Designing a nanobody against a Fusobacterium FeoA family protein

This site asks a binder to satisfy several kinds of chemistry in a small area. Nonpolar side chains on strands and helices lie beside backbone groups that need hydrogen-bond partners, with both positive and negative charges nearby. Covering the nonpolar surface must not leave those polar groups buried and unpaired.

The target is a FeoA family protein from Fusobacterium, possibly a single domain of it: MVVPLAFAEQNKYFTIKNINSSSREKITLAEKGICTGNKICLIKNTSDNFIVKIGQCQYVIGFGFARNIMVEC

The starting binder is a 125-residue nanobody (VHH): DVQLVESGGGLVQPGGSLRLSCAASGRSISNDIVGWFRQAPGKAREFVVAIIRDASFNDAVSLEGRFTISRDNAKNTVYLQINSLRPEDTAVYYCASIRRSPFLFGSLEELADYWGQGTLVTVSS

This is the structural model for those sequences.
Amino acid sequence: MVVPLAFAEQNKYFTIKNINSSSREKITLAEKGICTGNKICLIKNTSDNFIVKIGQCQYVIGFGFARNIMVEC
Amino acid sequence: DVQLVESGGGLVQPGGSLRLSCAASGRSISNDIVGWFRQAPGKAREFVVAIIRDASFNDAVSLEGRFTISRDNAKNTVYLQINSLRPEDTAVYYCASIRRSPFLFGSLEELADYWGQGTLVTVSS
Repeated sequence: MVVPLAFAEQNKYFTIKNINSSSREKITLAEKGICTGNKICLIKNTSDNFIVKIGQCQYVIGFGFARNIMVEC
Repeated sequence: DVQLVESGGGLVQPGGSLRLSCAASGRSISNDIVGWFRQAPGKAREFVVAIIRDASFNDAVSLEGRFTISRDNAKNTVYLQINSLRPEDTAVYYCASIRRSPFLFGSLEELADYWGQGTLVTVSS
């Protein structure tokens, strides 16, 4: 099942299946390792901001990004 | 705008405890993401722990549960409780705040709008 990261379960790793955003936004996300095939973990959901972990790095992302990052559950 | 002032640092023996304070003035930080970072001599600044609303988050494996963040919104202050101190914990400790926005994207460190000047924690060897 493929869902937006914004609605994924906390504290589990998922594989990113696709990113439904502009080419510019995809490049920005990819610079921090958010790209198709990589693993991502949703650490905390506060509705408008999301804490995610990719490898050893943690990032804050807004809902506009998180709703467009599609992950396989 | 907001000013952050850390306090509570000092010289402690291994195994001891300290409570650091991050007092904010100028505006409320109750809705901010507030994080603690540390920088040991000759090393890059590293993330320790952060709090958003009532929940904290950190890299639990690297911190082993020795670092606990809390906030007191009435005092506009965030605390870092450090237990079982080790010589490796010697560093300047900084608090930083991130104003929440639906348009954020980045690491906690690069998104931090405001930083304190730091408080030194020295753990004797």

All structures and binding outcomes here are computed, and none is measured. Numbering runs sequentially along each chain, not by an antibody scheme, and every substitution is in the binder.

In the starting model, the binder's CDR3 runs along the target strand from Tyr59 to Gly62 and reaches the neighbouring helices. CDR2 lies by target Lys44, Thr46 and Ile51, and CDR1 touches target Val60. Each variant is made from, and compared with, the best design so far, initially this one.

Variant 1. With tryptophan in place of Leu104 and valine in place of Phe105, both in CDR3, the design ranks far worse. Leu104 rests on target Val60 and makes a backbone hydrogen bond with target Gly62, while Phe105 sits among target Thr28, Leu29, Lys32, Ile34, Ile61 and Phe65. The variant has no reliable pose, so its contacts are unknown. Valine probably underfills this largely nonpolar pocket, though the tryptophan may also be responsible.

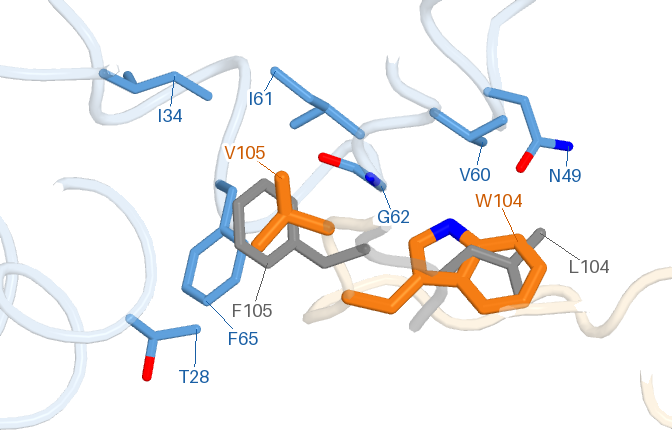
Valine in place of Phe105 and tryptophan in place of Leu104 near target Val60, Ile61 and Phe65, with old side chains gray, new ones orange and target residues blue. Each close-up shows one of several predicted models, with close polar atoms joined by dashes; the text follows the consensus of the predictions, so the two can differ.

Variant 2. CDR3 takes glutamate in place of Arg100, tyrosine in place of Leu104 and alanine in place of Ser107, and the predicted effect is strongly negative. Arg100 hydrogen-bonds to target Thr46 and forms a salt bridge with target Asp48, and Ser107 lies against target Tyr59. No trustworthy complex emerges. Setting an acid beside Asp48 is a plausible cause, but it is not tested alone.

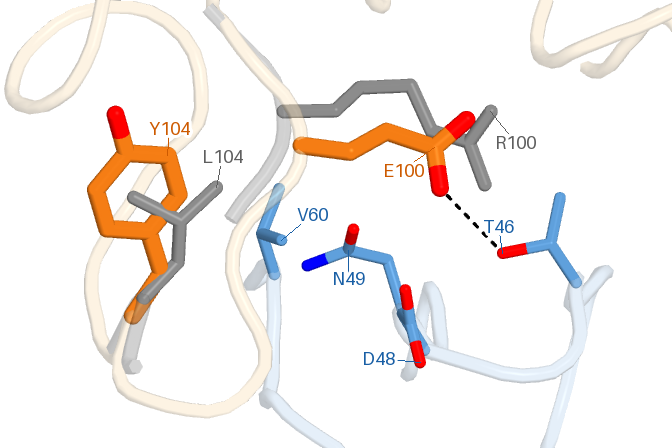
Glutamate in place of Arg100 and tyrosine in place of Leu104, with target Thr46, Asp48 and Val60.

Variant 3. Given proline in place of Ile33 in CDR1 and leucine in place of Asn58 in CDR2, the modelled interface deteriorates sharply. Ile33 contacts target Val60, whereas Asn58 only grazes target Gln58. The variant cannot be placed with confidence. Proline removes a branched nonpolar side chain and constrains the backbone, either of which might disturb the contact with Val60.

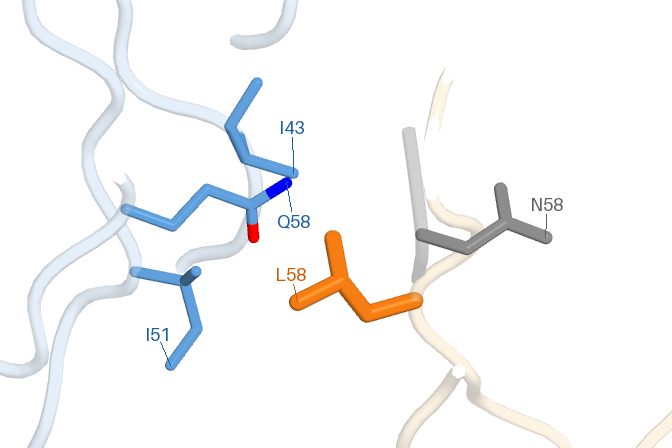
Leucine in place of Asn58 near target Ile51 and Gln58, with the variant laid onto the earlier design's pose.

Variant 4. Alanine in place of Gly106 and lysine in place of Leu111, both in CDR3, rank far worse. Both original residues meet target Val60, Gly106 through a backbone hydrogen bond and Leu111 through nonpolar packing. With no dependable pose, the explanation is inferred: a methyl group may crowd the paired backbones, and a charged side chain is a poor cover for valine.

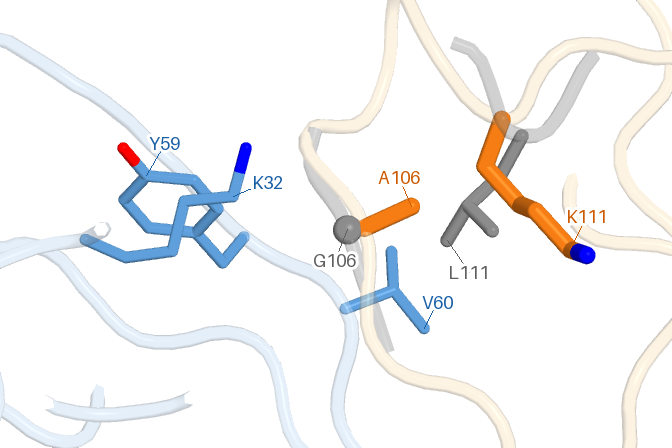
Alanine in place of Gly106 and lysine in place of Leu111, with target Lys32, Tyr59 and Val60.

Variant 5. Threonine in place of Asn58, tyrosine in place of Leu104 and tryptophan in place of Phe105 have a large negative predicted effect. The binding mode again becomes uncertain. Tryptophan may be too bulky for the pocket by target Leu29 and Ile61, just as valine may be too small. Both variants also put an aromatic ring at binder position 104, however, so the causes cannot be separated.

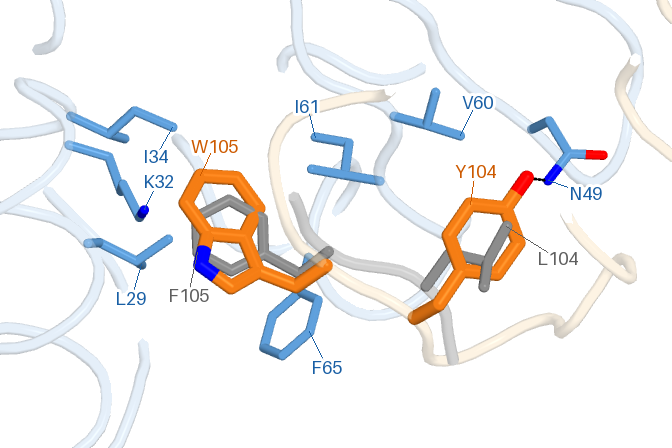
Tryptophan in place of Phe105 and tyrosine in place of Leu104, with target Leu29, Val60, Ile61 and Phe65.

Variant 6. This design has glutamate in place of Asn58, asparagine in place of Ser107 and histidine in place of Glu110, and it ranks far worse. Glu110, in CDR3, forms a salt bridge with target Lys32, which a mostly neutral histidine is unlikely to reproduce. Asparagine also needs more room than serine against target Tyr59. No credible pose is available to check either idea.

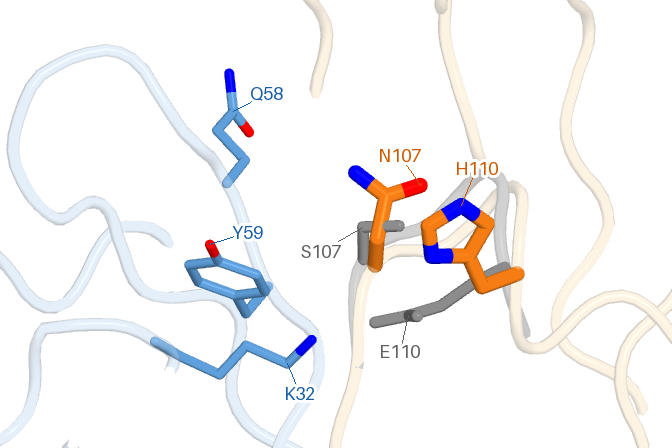
Asparagine in place of Ser107 and histidine in place of Glu110, with target Lys32, Gln58 and Tyr59.

Variant 7. With leucine in place of Ile33, phenylalanine in place of Ile52 and serine in place of Pro102, the modelled interface deteriorates greatly. Ile52, in CDR2, rests on target Thr46, while Pro102, in CDR3, only skims target Asp48 and the stretch from Gly62 to Gly64. The variant's placement is unresolved. Both isoleucine substitutions stay nonpolar, so any harm from them probably comes from shape.

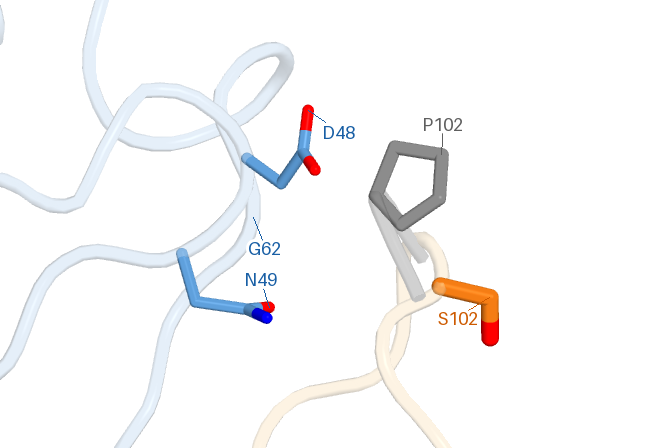
Serine in place of Pro102, with target Asp48, Asn49 and Gly62.

Variant 8. For aspartate in place of Pro102 together with alanine in place of Gly106, the predicted effect is strongly negative. Aspartate would bring a like charge near target Asp48, and alanine may again crowd the backbone bond to target Val60. The complex is too uncertain to tell which matters, and the starting design remains the best so far.

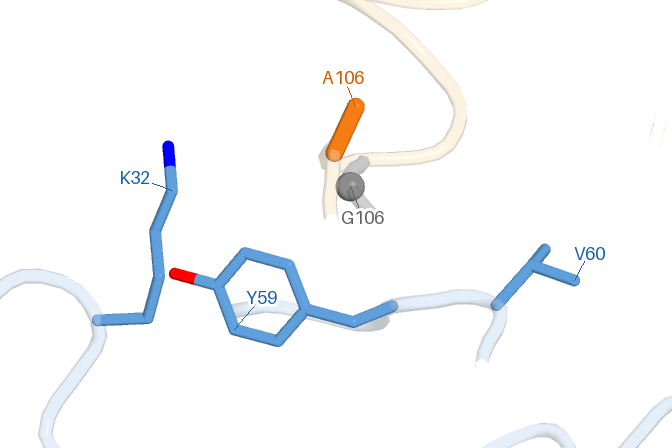
Alanine in place of Gly106, with target Lys32, Tyr59 and Val60.

Variant 9. Valine in place of Ser56 in CDR2 and valine in place of Ser107 rank worse. Like the serines, Val56 only brushes target Lys44 and Val107 lies against target Tyr59. The added nonpolar bulk gains no new partner, and binder Ile33 loses its contact with target Val60, which may reflect a small, unfavourable shift of the binder.

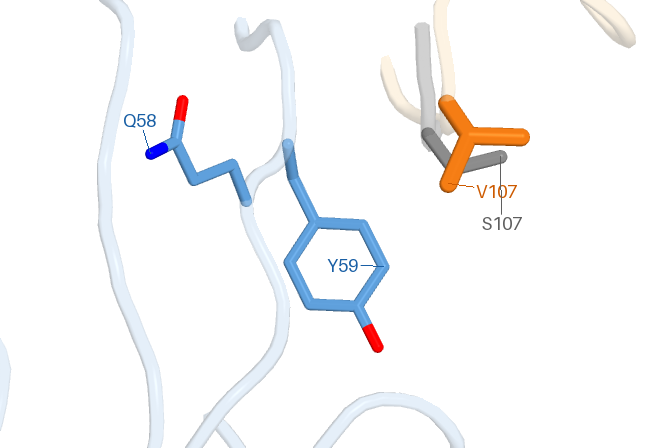
Valine in place of Ser107, with target Gln58 and Tyr59.

Variant 10. With lysine in place of Arg53 in CDR2 and methionine in place of Pro102, the modelled interface improves. Both original residues make only marginal contact. Binder Lys53 now packs against target Thr46 and hydrogen-bonds to its backbone, while Met102 lies on target Phe63 and forms backbone hydrogen bonds with Phe63 and Gly64. Either could explain the gain, since both engage surface that was barely used. This becomes the best design so far, and both substitutions carry forward.

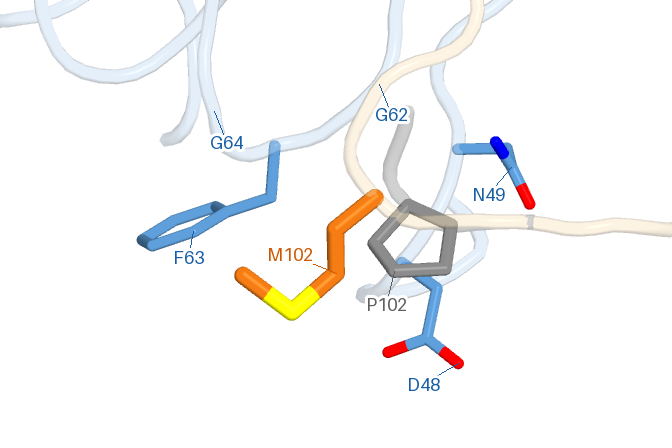
Methionine in place of Pro102, with target Asp48, Gly62, Phe63 and Gly64.

Variant 11. CDR2 receives asparagine in place of Ile52, tyrosine in place of Phe57 and tyrosine in place of Asp59, and the design ranks worse. Asn52 exchanges packing on target Thr46 for a hydrogen bond. Tyr57 leaves target Ile51, and the new tyrosine at binder position 59, previously peripheral, takes over that contact. CDR3 gains some packing, but binder Ile33, Ala55 and Arg100 lose contacts with target Val60, Lys44 and Asn49 respectively. The rearrangement seems to cost more than it returns.

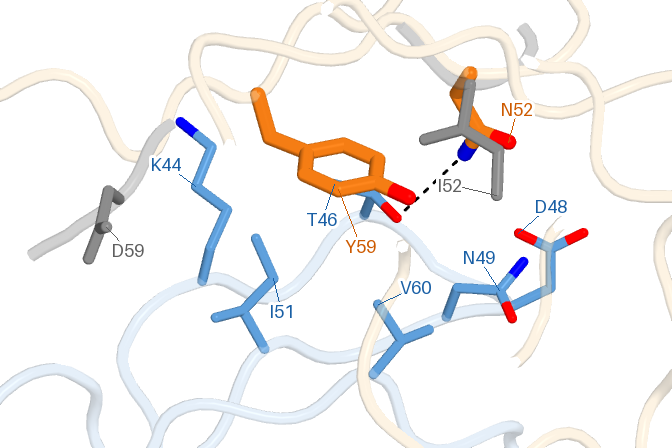
Tyrosine in place of Asp59 and asparagine in place of Ile52 near target Thr46 and Ile51, with the old binder laid onto the new pose.

Variant 12. Serine in place of Met102, serine in place of Leu104 and threonine in place of Ser107 leave the ranking about the same. The serines give up packing on target Phe63 and Val60 but keep the backbone hydrogen bonds to target Gly62, Phe63 and Gly64. Thr107 stays on target Tyr59, which binder Phe105 now also touches. This suggests that backbone pairing does much of the work here. The substitutions are not kept.

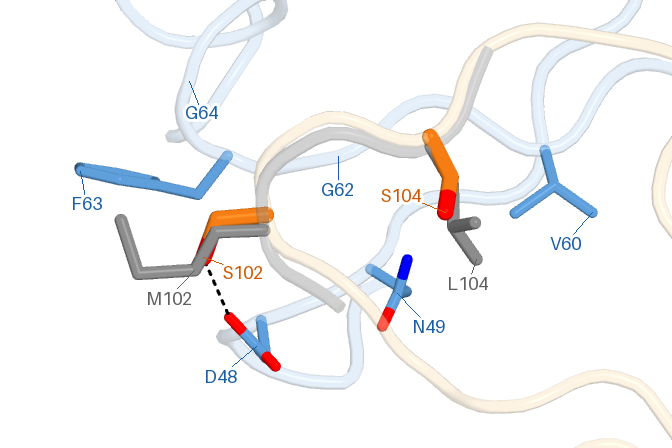
Serine in place of both Met102 and Leu104, with target Val60, Gly62, Phe63 and Gly64.

Variant 13. Histidine in place of Asp59, isoleucine in place of Met102 and arginine in place of Leu104 have a positive predicted effect. Ile102 packs on target Asp48 as well as Phe63, keeping the backbone bond to Gly64 but not that to Phe63. Arg104 leaves target Val60 yet holds the backbone bond to Gly62, and His59, like the aspartate, only grazes target Gln56 and Gln58. Binder Arg100 and Ser101 lose hydrogen bonds to target Asn49, and Phe105 loses touch with target Ile34. Isoleucine's fit may help, but the contacts do not clearly explain the gain. All three substitutions carry forward in the new best design so far.

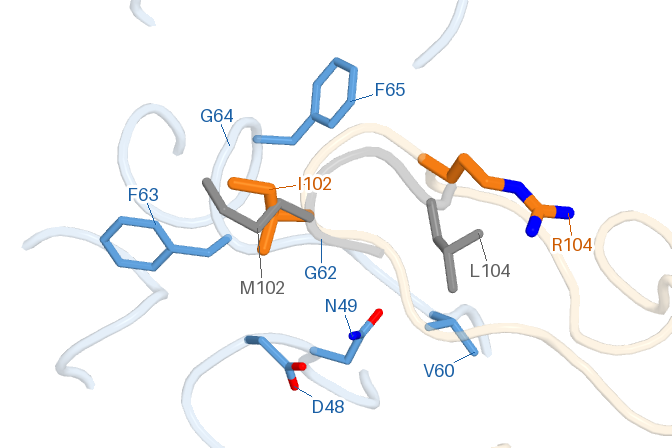
Isoleucine in place of Met102 and arginine in place of Leu104, with target Asp48, Val60, Gly62 and Phe63.

Variant 14. With arginine in place of Lys53, serine in place of Ile102 and aspartate in place of Glu110, the design ranks far worse. Arg53 still rests on target Thr46, and Asp110 still pairs with target Lys32. Ser102 keeps the backbone bond to target Gly64 but loses the packing on Asp48 and Phe63. Since serine is tolerated there in variant 12, this loss may not explain the whole drop, and the geometry of the other substitutions could matter.

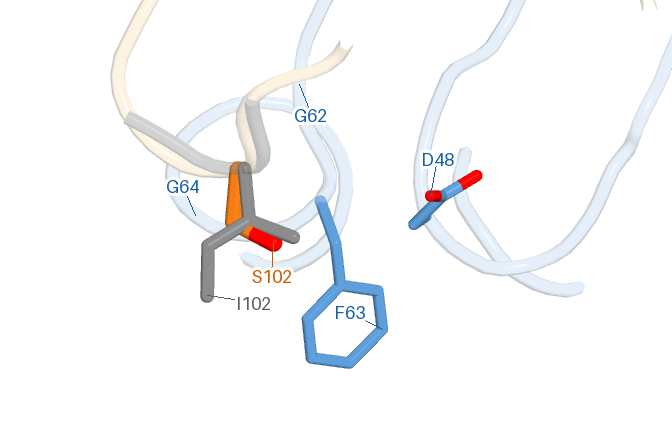
Serine in place of Ile102, with target Asp48, Phe63 and Gly64.

Variant 15. The design takes tyrosine in place of Ile52 and leucine in place of Arg104, and the modelled interface deteriorates severely. Leu104 recovers its packing on target Val60, and Tyr52 reaches target Ile51 as well as Thr46. However, binder Phe57 loses Ile51, binder Ile33 loses Val60, and the contacts around target Gln58 reorganize. Leucine is compatible with earlier designs, so displacement by the bulky tyrosine is the likelier cause.

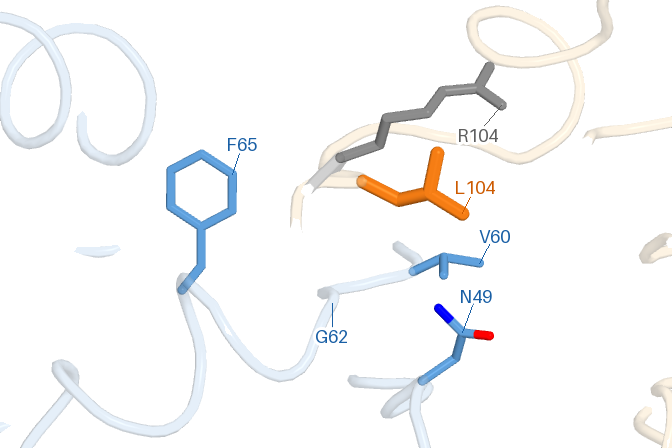
Leucine in place of Arg104, with target Val60, Gly62 and Phe65.

Variant 16. Proline in place of Ile102 and tyrosine in place of Arg104 rank far worse. Pro102 loses the packing on target Asp48 and Phe63, although it makes backbone bonds with Phe63 and Gly64, and Tyr104 keeps the bond to target Gly62. Binder Arg100, Ser101 and Phe105 even regain contacts with target Thr46, Asn49 and Ile34 respectively. The lost packing may contribute, but the contacts leave the size of the drop unexplained.

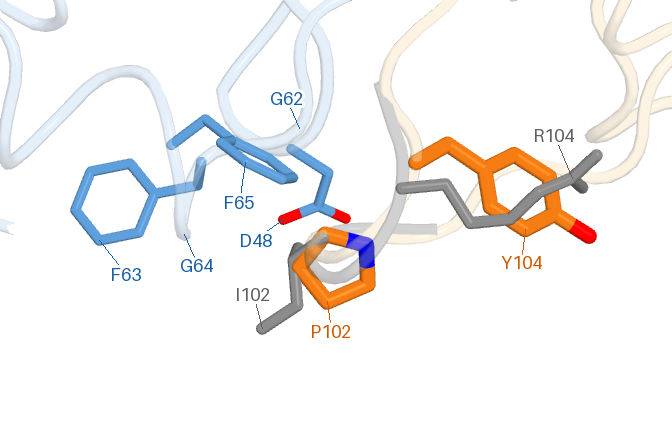
Proline in place of Ile102 and tyrosine in place of Arg104, with target Asp48, Gly62, Phe63 and Gly64.

The best design overall is variant 13, which differs from the start by Lys53, His59, Ile102 and Arg104. It ranks far better than the starting design, and its interface is predicted with confidence.

Its sequence is: DVQLVESGGGLVQPGGSLRLSCAASGRSISNDIVGWFRQAPGKAREFVVAIIKDASFNHAVSLEGRFTISRDNAKNTVYLQINSLRPEDTAVYYCASIRRSIFRFGSLEELADYWGQGTLVTVSS

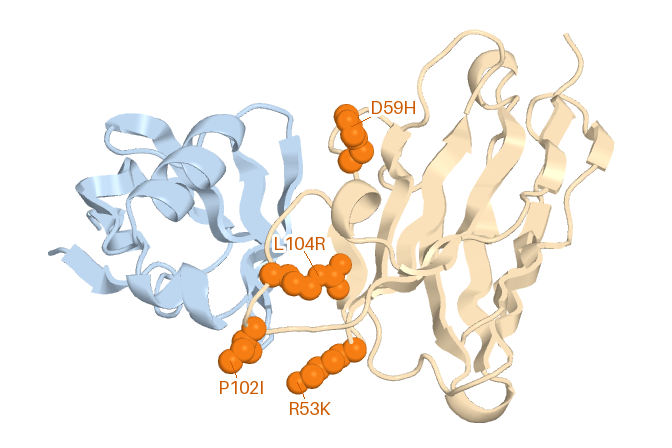
The whole final complex, with the target pale blue, the binder pale orange and the side chains that differ from the start as orange spheres.

The predictions favor a binder whose CDR3 pairs its backbone with target Val60, Gly62 and Gly64, with glycine at binder position 106 and phenylalanine at 105 filling the pocket by target Leu29, Ile61 and Phe65. Nonpolar Ile33, Leu108 and Leu111 cover target Val60, and a small residue at 107 lies against target Tyr59. Binder Arg100 and Glu110 complement target Asp48 and Lys32. In CDR2, the favored arrangement has Ile52 and Lys53 on target Thr46 and Phe57 on target Ile51. Position 102 does best with isoleucine or methionine against target Phe63, while 104 can be polar or charged as long as its backbone bond holds.

The predictions disfavor aromatic rings at binder positions 52 and 104, a larger or smaller side chain at 105, alanine at 106, acids near target Asp48, and changes that pull binder Ile33 off target Val60. Because every variant combines substitutions, these preferences are inferred from patterns, and none is established for a single residue.